Interviewer: The target is a DUF192 domain-containing protein from Methanococcus voltae: MSNSNKDCFEDNYYKILDDNILNNEFPKVTIFDNLMENNVKNDINNNKTLKINGKNFKVLYASNFVDRALGLMFRDINYDEALVFKYIFRKIHVHTCFMKYPIYIIFLNDDKVVDFTYLKPWSTYQSKEYSNMMVEFKDASLKN

The starting design is a 72-residue minibinder: DERVRLILAVAERLIPVFRRVADRHNSERIRAKIEQLENLLDRFRNGDVSDEIIDAIADALESIVPDIREVQ

The predicted pose of the binder on its target:
Amino acid sequence: MSNSNKDCFEDNYYKILDDNILNNEFPKVTIFDNLMENNVKNDINNNKTLKINGKNFKVLYASNFVDRALGLMFRDINYDEALVFKYIFRKIHVHTCFMKYPIYIIFLNDDKVVDFTYLKPWSTYQSKEYSNMMVEFKDASLKN
Amino acid sequence: DERVRLILAVAERLIPVFRRVADRHNSERIRAKIEQLENLLDRFRNGDVSDEIIDAIADALESIVPDIREVQ
Repeated sequence: MSNSNKDCFEDNYYKILDDNILNNEFPKVTIFDNLMENNVKNDINNNKTLKINGKNFKVLYASNFVDRALGLMFRDINYDEALVFKYIFRKIHVHTCFMKYPIYIIFLNDDKVVDFTYLKPWSTYQSKEYSNMMVEFKDASLKN
Repeated sequence: DERVRLILAVAERLIPVFRRVADRHNSERIRAKIEQLENLLDRFRNGDVSDEIIDAIADALESIVPDIREVQ
């Protein structure tokens, strides 16, 4: 038997996101630095959390050339994770070729959401506005 | 035939990425899989446009990616 509080929160959450898309509205997005991780590898501290319409997501950055080229093709992520791409300021063209699940995509100009869409596998999309960040995450309402 | 166009575009875009990884890690296994993918693309470019070749290109891409991720 599922956890009734968790299931209700998840169902309402994705209904709100779908309403945002239907009504040409944008989700509220904020980015927080996590203060719990001490980076001992001389790497940039990438321990950040995204809050999207009140739900926290662990940030996974597509930072190396392989991750940027492959994105979510041939891989999976958890429902509480979001893959983040950073760009020079441009219109962003995205495709979902070789994906096995649909995704929500948020496009940002710095901290301002400027476009938001939902893509099924084998689809293409170009952001409606110039953006320097793209956020991809899964639709947990489809899990069983 | 939009799916075919997408598969070919993805293959062409990814080959330089795969080659860079193979060279960085001196992986003969990845190089061999890249060569097979390139041979399939050459067959397609030379007129062998069958569904079997398109499926083989897609399968070759899917075969290479785990090797790429493993060495990262």

Where do they meet?

Designer: On a largely hydrophobic surface. The target offers helical F65, V66, A69 and L70, loop residues M73, F74, C97, F98 and W122, and H95 on a strand. The binder covers these with helices 1 and 3. All structures and changes in binding here are predictions, not measurements.

Interviewer: What does L6M+R13Y+Q72L do to the starting binder?

Designer: The modelled interaction gets stronger, so this variant becomes the reference, the design that subsequent mutations build on and are compared with. On helix 1, M6 keeps leucine's contact with target C97 and also reaches W122 and S123. Where R13 only grazed target H95, Y13 hydrogen-bonds to it and to the backbone of A69, against which it also rests. Terminal L72 stays on target V66, plausibly a better partner for leucine than for glutamine. Any of the three could be responsible.

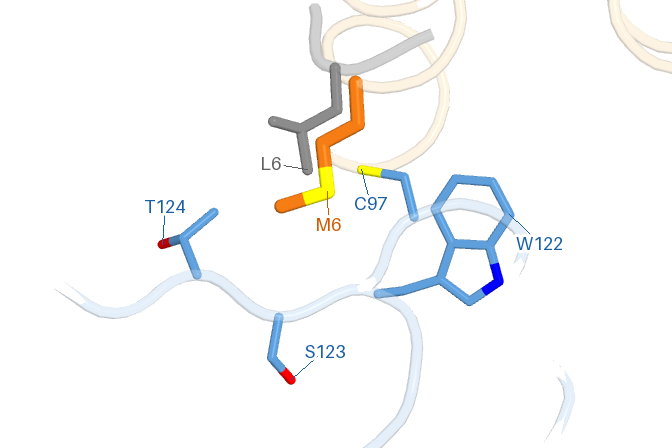
L6M beside target C97, W122, S123 and T124, with the old side chain gray, the new one orange and target residues blue. Here and below, any dashes link polar atoms that lie close in one sampled model; a bond that most other predictions lack is treated as absent in the text.

Interviewer: What about V21Y+A58F+E62Y?

Designer: The modelled interaction gets much weaker. Y21 still meets target F65, while on helix 3, Y62 keeps target F74 and F58 reaches W122 as well as F98. However, binder I7, V10 and V17 lose target F98, M73 and V66, respectively. The added rings may prop helix 1 away from the surface.

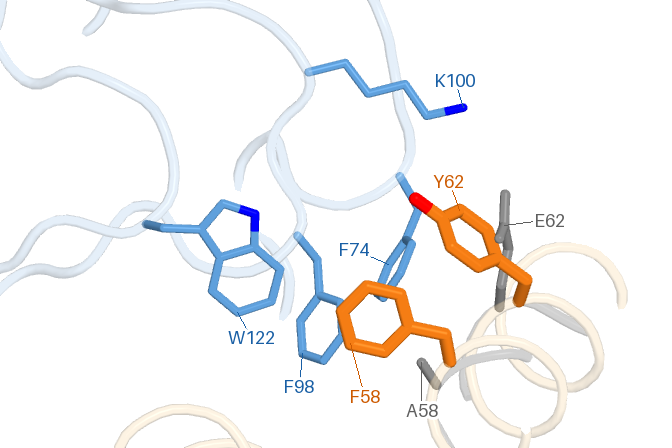
E62Y and A58F with target F74, F98, K100 and W122.

Interviewer: And Q36Y+N39R+A58T?

Designer: The modelled interaction is essentially unchanged, and the reference stays. Positions 36 and 39, on helix 2, have no lasting contact with the target before or after. T58 lies against target F98 as alanine did. A salt bridge appears between binder E62 and target K100, without evident net benefit.

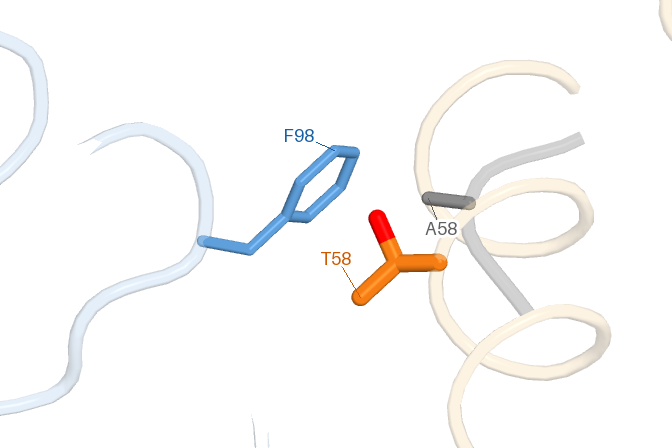
A58T next to target F98.

Interviewer: How does R3N+Y13L fare?

Designer: It weakens the modelled interaction sharply. N3 retains arginine's contact with target W122, but L13 gives up tyrosine's contacts with target A69 and H95. Leucine is shorter and has neither ring nor hydroxyl, making position 13 the likelier cause.

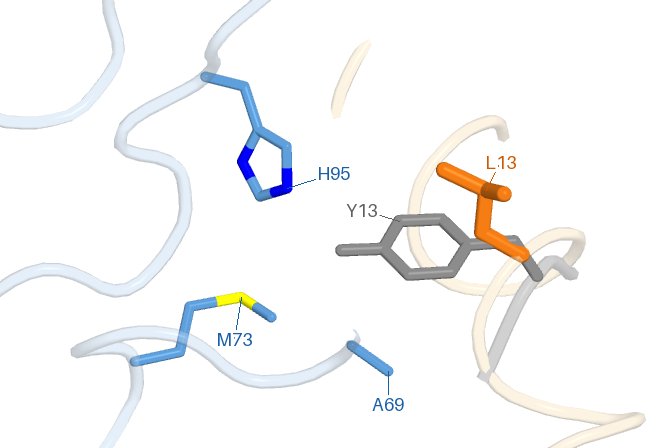
Y13L with target A69, M73 and H95.

Interviewer: What happens with I7F+V21A+A58I?

Designer: The modelled interaction gets weaker. F7 still meets target F98 and W122, and A21 still meets F65, but I58 only brushes F98, where alanine sat closely. Binder Y13 also loses its hydrogen bonds, suggesting that these changes in size shift how the binder sits.

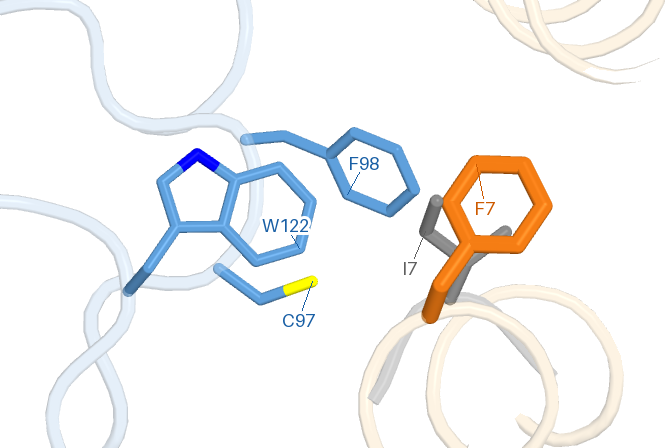
I7F beside target C97, F98 and W122.

Interviewer: And L14V+V65L?

Designer: That gives a much weaker modelled interaction. Binder L14 spans target A69, L70 and M73, whereas the shorter valine reaches only L70. On helix 3, L65 trades target L70 and F74 for M73. Both mutations preserve hydrophobicity, so shape probably matters here too.

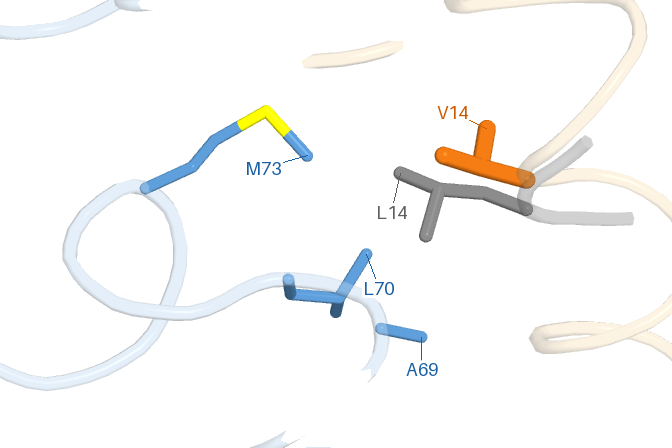
L14V with target A69, L70 and M73.

Interviewer: What comes of R3L+M6Y?

Designer: The modelled interaction becomes far weaker. L3 remains on target W122. Y6 keeps target C97 but exchanges W122 and S123 for T124, and binder Y13 loses its hydrogen bonds. A rigid ring may be unable to follow the surface as flexible methionine does.

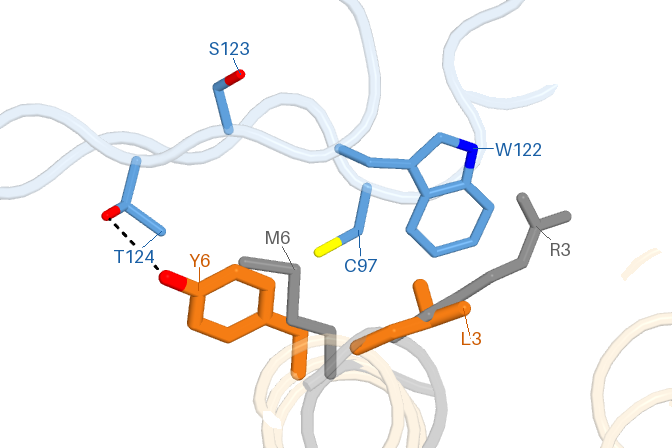
M6Y and R3L near target C97, W122, S123 and T124.

Interviewer: How about L14E+F18E+R69E?

Designer: It makes the modelled interaction much weaker. E14 holds only target M73, letting go of A69 and L70, and E18 loses phenylalanine's contact with L70. Binder E69 does turn a like-charge pairing with target R75 into a salt bridge. Any benefit is probably outweighed by putting carboxylates, which are costly to strip of water, on a hydrophobic patch.

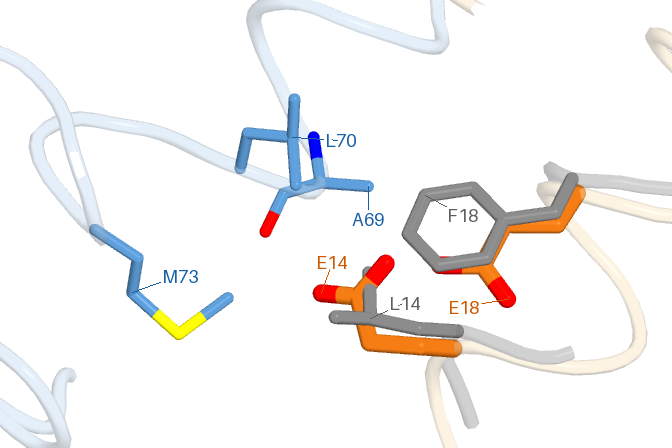
L14E and F18E with target A69, L70 and M73.

Interviewer: What does V17A+A58F do?

Designer: The modelled interaction weakens greatly. Binder V17 touches target F65, V66 and A69, while alanine keeps just F65. F58 adds target F74 and K100 to its contact with F98, but binder V10 loses F98 and L14 loses M73. Extra reach from helix 3 seems not to make up for a looser helix 1.

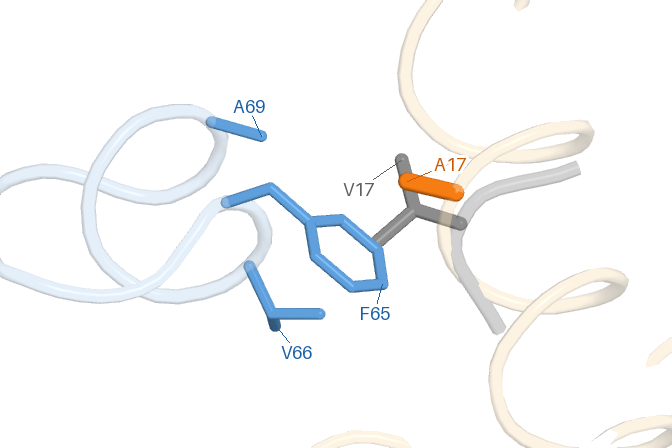
V17A beside target F65, V66 and A69.

Interviewer: And V17M+L72Y?

Designer: The result is a weaker modelled interaction. Both residues keep their partners, with M17 adding target L70 and Y72 adding target N64. Meanwhile, binder F18 loses L70, and Y13 loses its hydrogen bond to target H95. Methionine may be gaining its contact at a neighbour's expense.

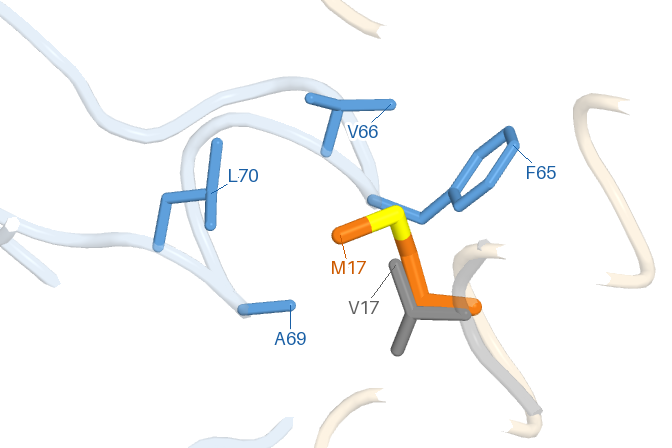
V17M with target F65, V66, A69 and L70, the old binder superimposed on the new pose.

Interviewer: Where does R3S+Y13L lead?

Designer: To a far weaker modelled interaction. S3 no longer engages target W122, and L13 again leaves target A69 and H95. Binder I7 and V10 also lose target F98 and M73, respectively. Both variants containing Y13L suffer badly, but both also mutate position 3, so the blame remains shared.

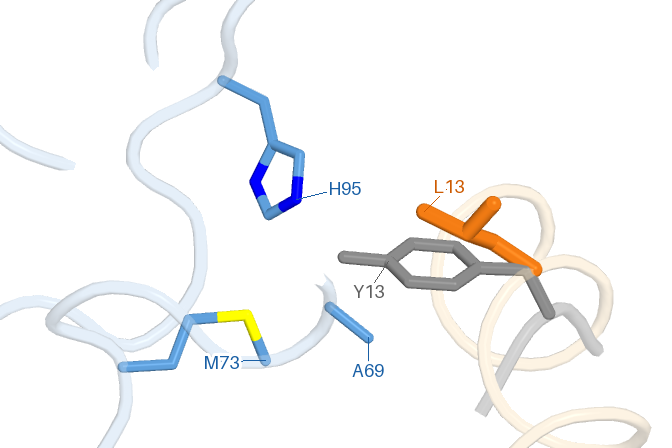
Y13L near target A69, M73 and H95.

Interviewer: What about Y13V+V65L?

Designer: Again the modelled interaction gets much weaker. V13 keeps none of tyrosine's contacts, and binder L65 retains target L70 while swapping F74 for M73. That swap occurs in both V65L variants, hinting that leucine sits differently from valine, though neither tests it alone.

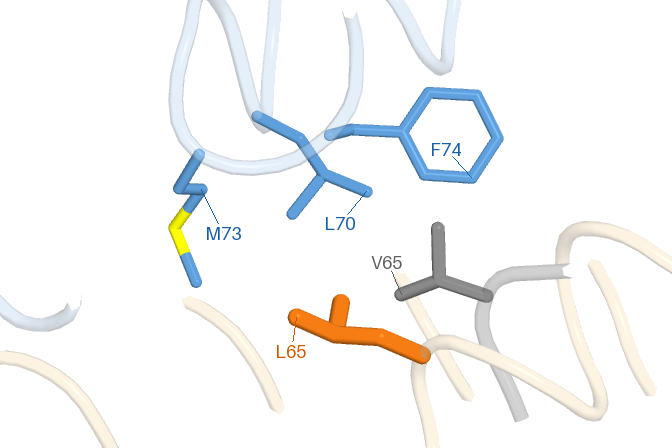
V65L with target L70, M73 and F74.

Interviewer: And V21L+E62R+L72F?

Designer: The modelled interaction is far weaker. In the reference, these positions touch target F65, F74 and V66, respectively. The variant cannot be placed reliably on the target, so there are no new contacts to explain the result.

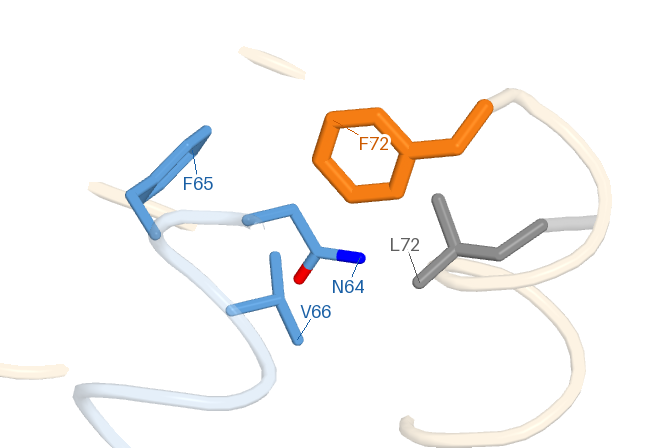
L72F with target N64, F65 and V66.

Interviewer: How does L14W+V21F+R24V turn out?

Designer: It too leaves the modelled interaction much weaker, and its placement is too uncertain to interpret. Tryptophan might overfill leucine's space among target A69, L70 and M73. That is conjecture, since binder V21 and R24, both previously against target F65, change as well.

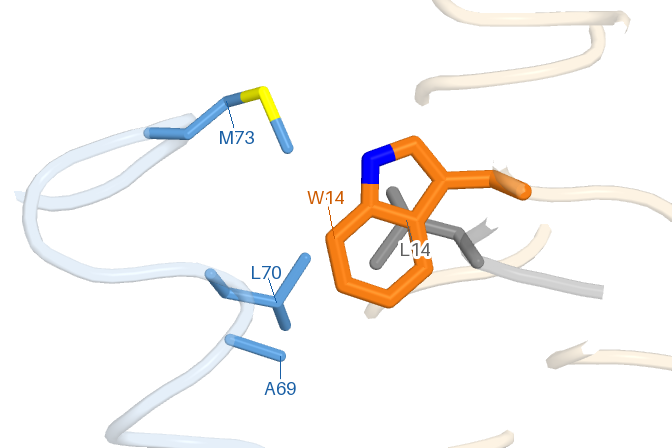
L14W with target A69, L70 and M73.

Interviewer: What is the effect of Y13M+R20G?

Designer: The modelled interaction weakens. M13 merely skims target A69 and H95, without tyrosine's hydrogen bonds. Glycine removes the side chain that lay against target F65, and binder V21 loses F65 too. Reduced coverage at either spot could account for the loss.

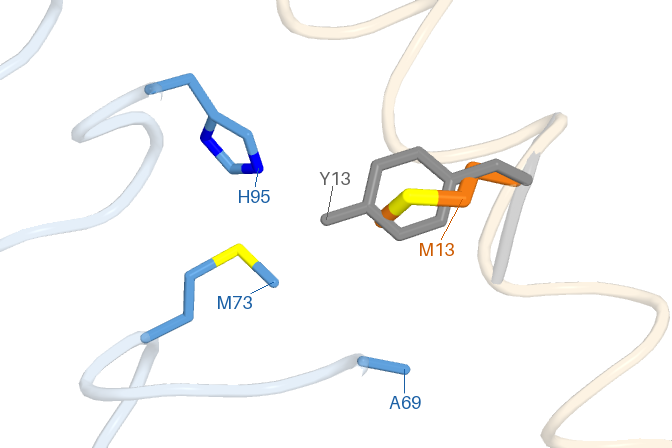
Y13M beside target A69, M73 and H95.

Interviewer: And V17M+E62V?

Designer: Here the modelled interaction gets far weaker. M17 again adds target L70, while position 62 switches from target F74 to F98. Binder I7 loses F98, V10 loses target M73, and Y13 loses its hydrogen bond to the target backbone. The drop exceeds that of V17M+L72Y, which casts suspicion on E62V without isolating it.

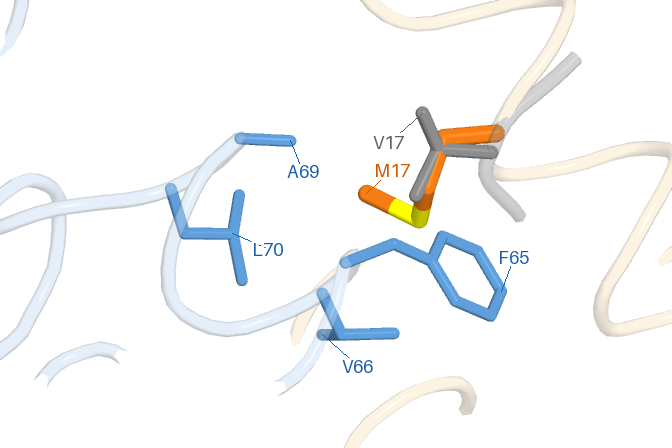
V17M near target F65, V66, A69 and L70.

Interviewer: What about P16G+R20Q?

Designer: The modelled interaction gets stronger, making this the new reference. Position 16 stays clear of the target, and Q20 only grazes target F65, which arginine leaned on. Elsewhere, binder V10, I57 and L61 gain target H95, F98 and F74, respectively, while binder V65 loses F74. Removing a proline may let helix 1 settle differently, although the mutations cannot be separated. Y13 loses its hydrogen bonds even as the design improves, so those bonds appear dispensable.

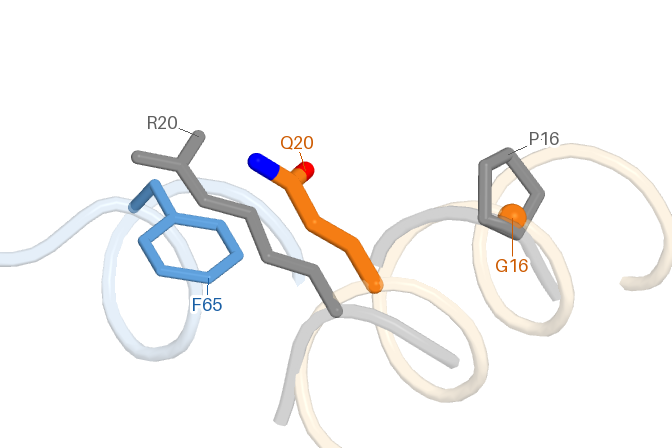
R20Q and P16G with target F65.

Interviewer: How does R3K+A11S fare?

Designer: It strengthens the modelled interaction, and both mutations join the reference. K3 rests against target W122 as arginine did, and either has a long hydrocarbon stem suited to an aromatic face. S11 makes a glancing contact with target F98 that alanine lacked. These small differences do not really explain the gain.

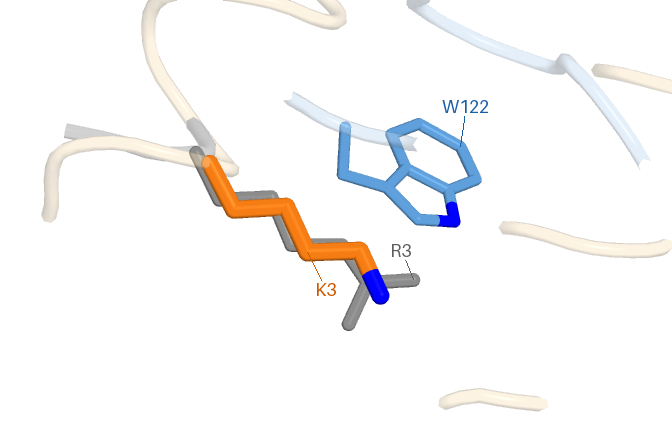
R3K beside target W122.

Interviewer: And L14F+R69Q?

Designer: The modelled interaction gets much weaker. F14 keeps target A69, L70 and M73, but binder V10 loses M73 and V17 loses target V66 and A69, as though the ring lifts its neighbours away. Binder Q69 also forfeits the salt bridge that arginine makes with target D67 in this reference. Either change could matter.

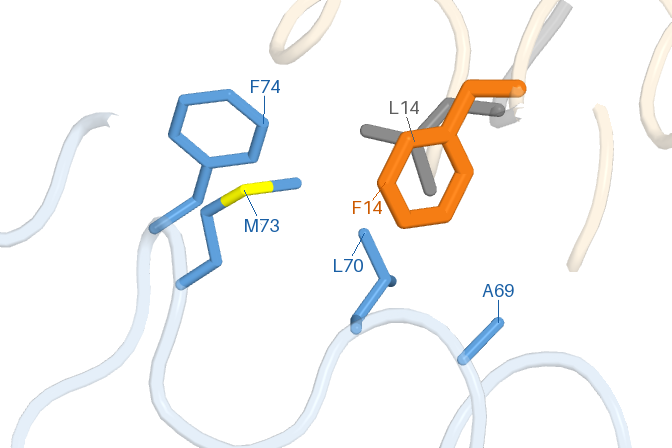
L14F with target A69, L70, M73 and F74.

Interviewer: Which design comes out best overall?

Designer: The one carrying R3K+L6M+A11S+R13Y+P16G+R20Q+Q72L: DEKVRMILAVSEYLIGVFRQVADRHNSERIRAKIEQLENLLDRFRNGDVSDEIIDAIADALESIVPDIREVL

Its modelled interaction is much stronger than the starting design's, and its interface is predicted with confidence.

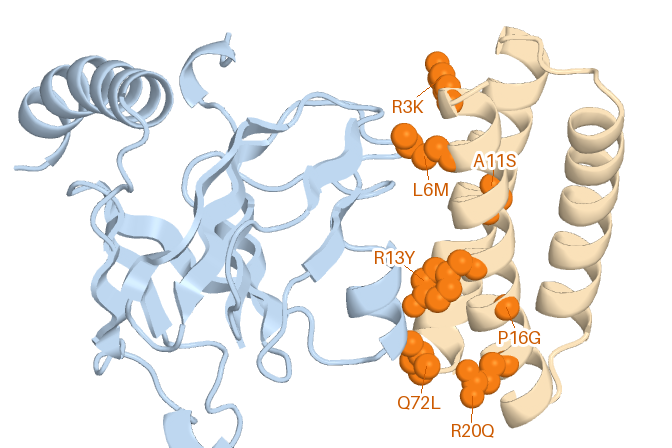
The whole final complex, with the target pale blue, the binder pale orange and side chains that differ from the start as orange spheres.

Interviewer: What does this target want from a binder?

Designer: The predictions favor a closely fitted, mostly aliphatic face. On binder helix 1, V10 covers target M73, H95, C97 and F98, L14 covers A69, L70 and M73, and V17 covers F65, V66 and A69. Binder F18 and V21 extend that face over target L70 and F65. Near target W122, the favored binder residues are a long lysine at 3, a flexible methionine at 6 and isoleucine at 7. Tyrosine is preferred at 13, against target A69, even without its hydrogen bonds. Glycine at 16 with glutamine at 20 is favored as a pair, as is serine at 11 with the lysine at 3.

On helix 3, binder I57, a small residue at 58 and L61 surround target F98, while binder V65 meets target L70. Binder I68 and terminal L72 cover target V66. Charge has specific partners, with binder E62 pairing with target K100 and binder R69 with target D67.

The predictions argue against acidic residues at binder positions 14 and 18, bulk at 58, replacing Y13 with a nonaromatic residue, and resizing L14, V17, V21 or V65. Because the mutations come in groups, each preference is an inference. Together they favor side chains that fill their own space while leaving their neighbours in contact with the target.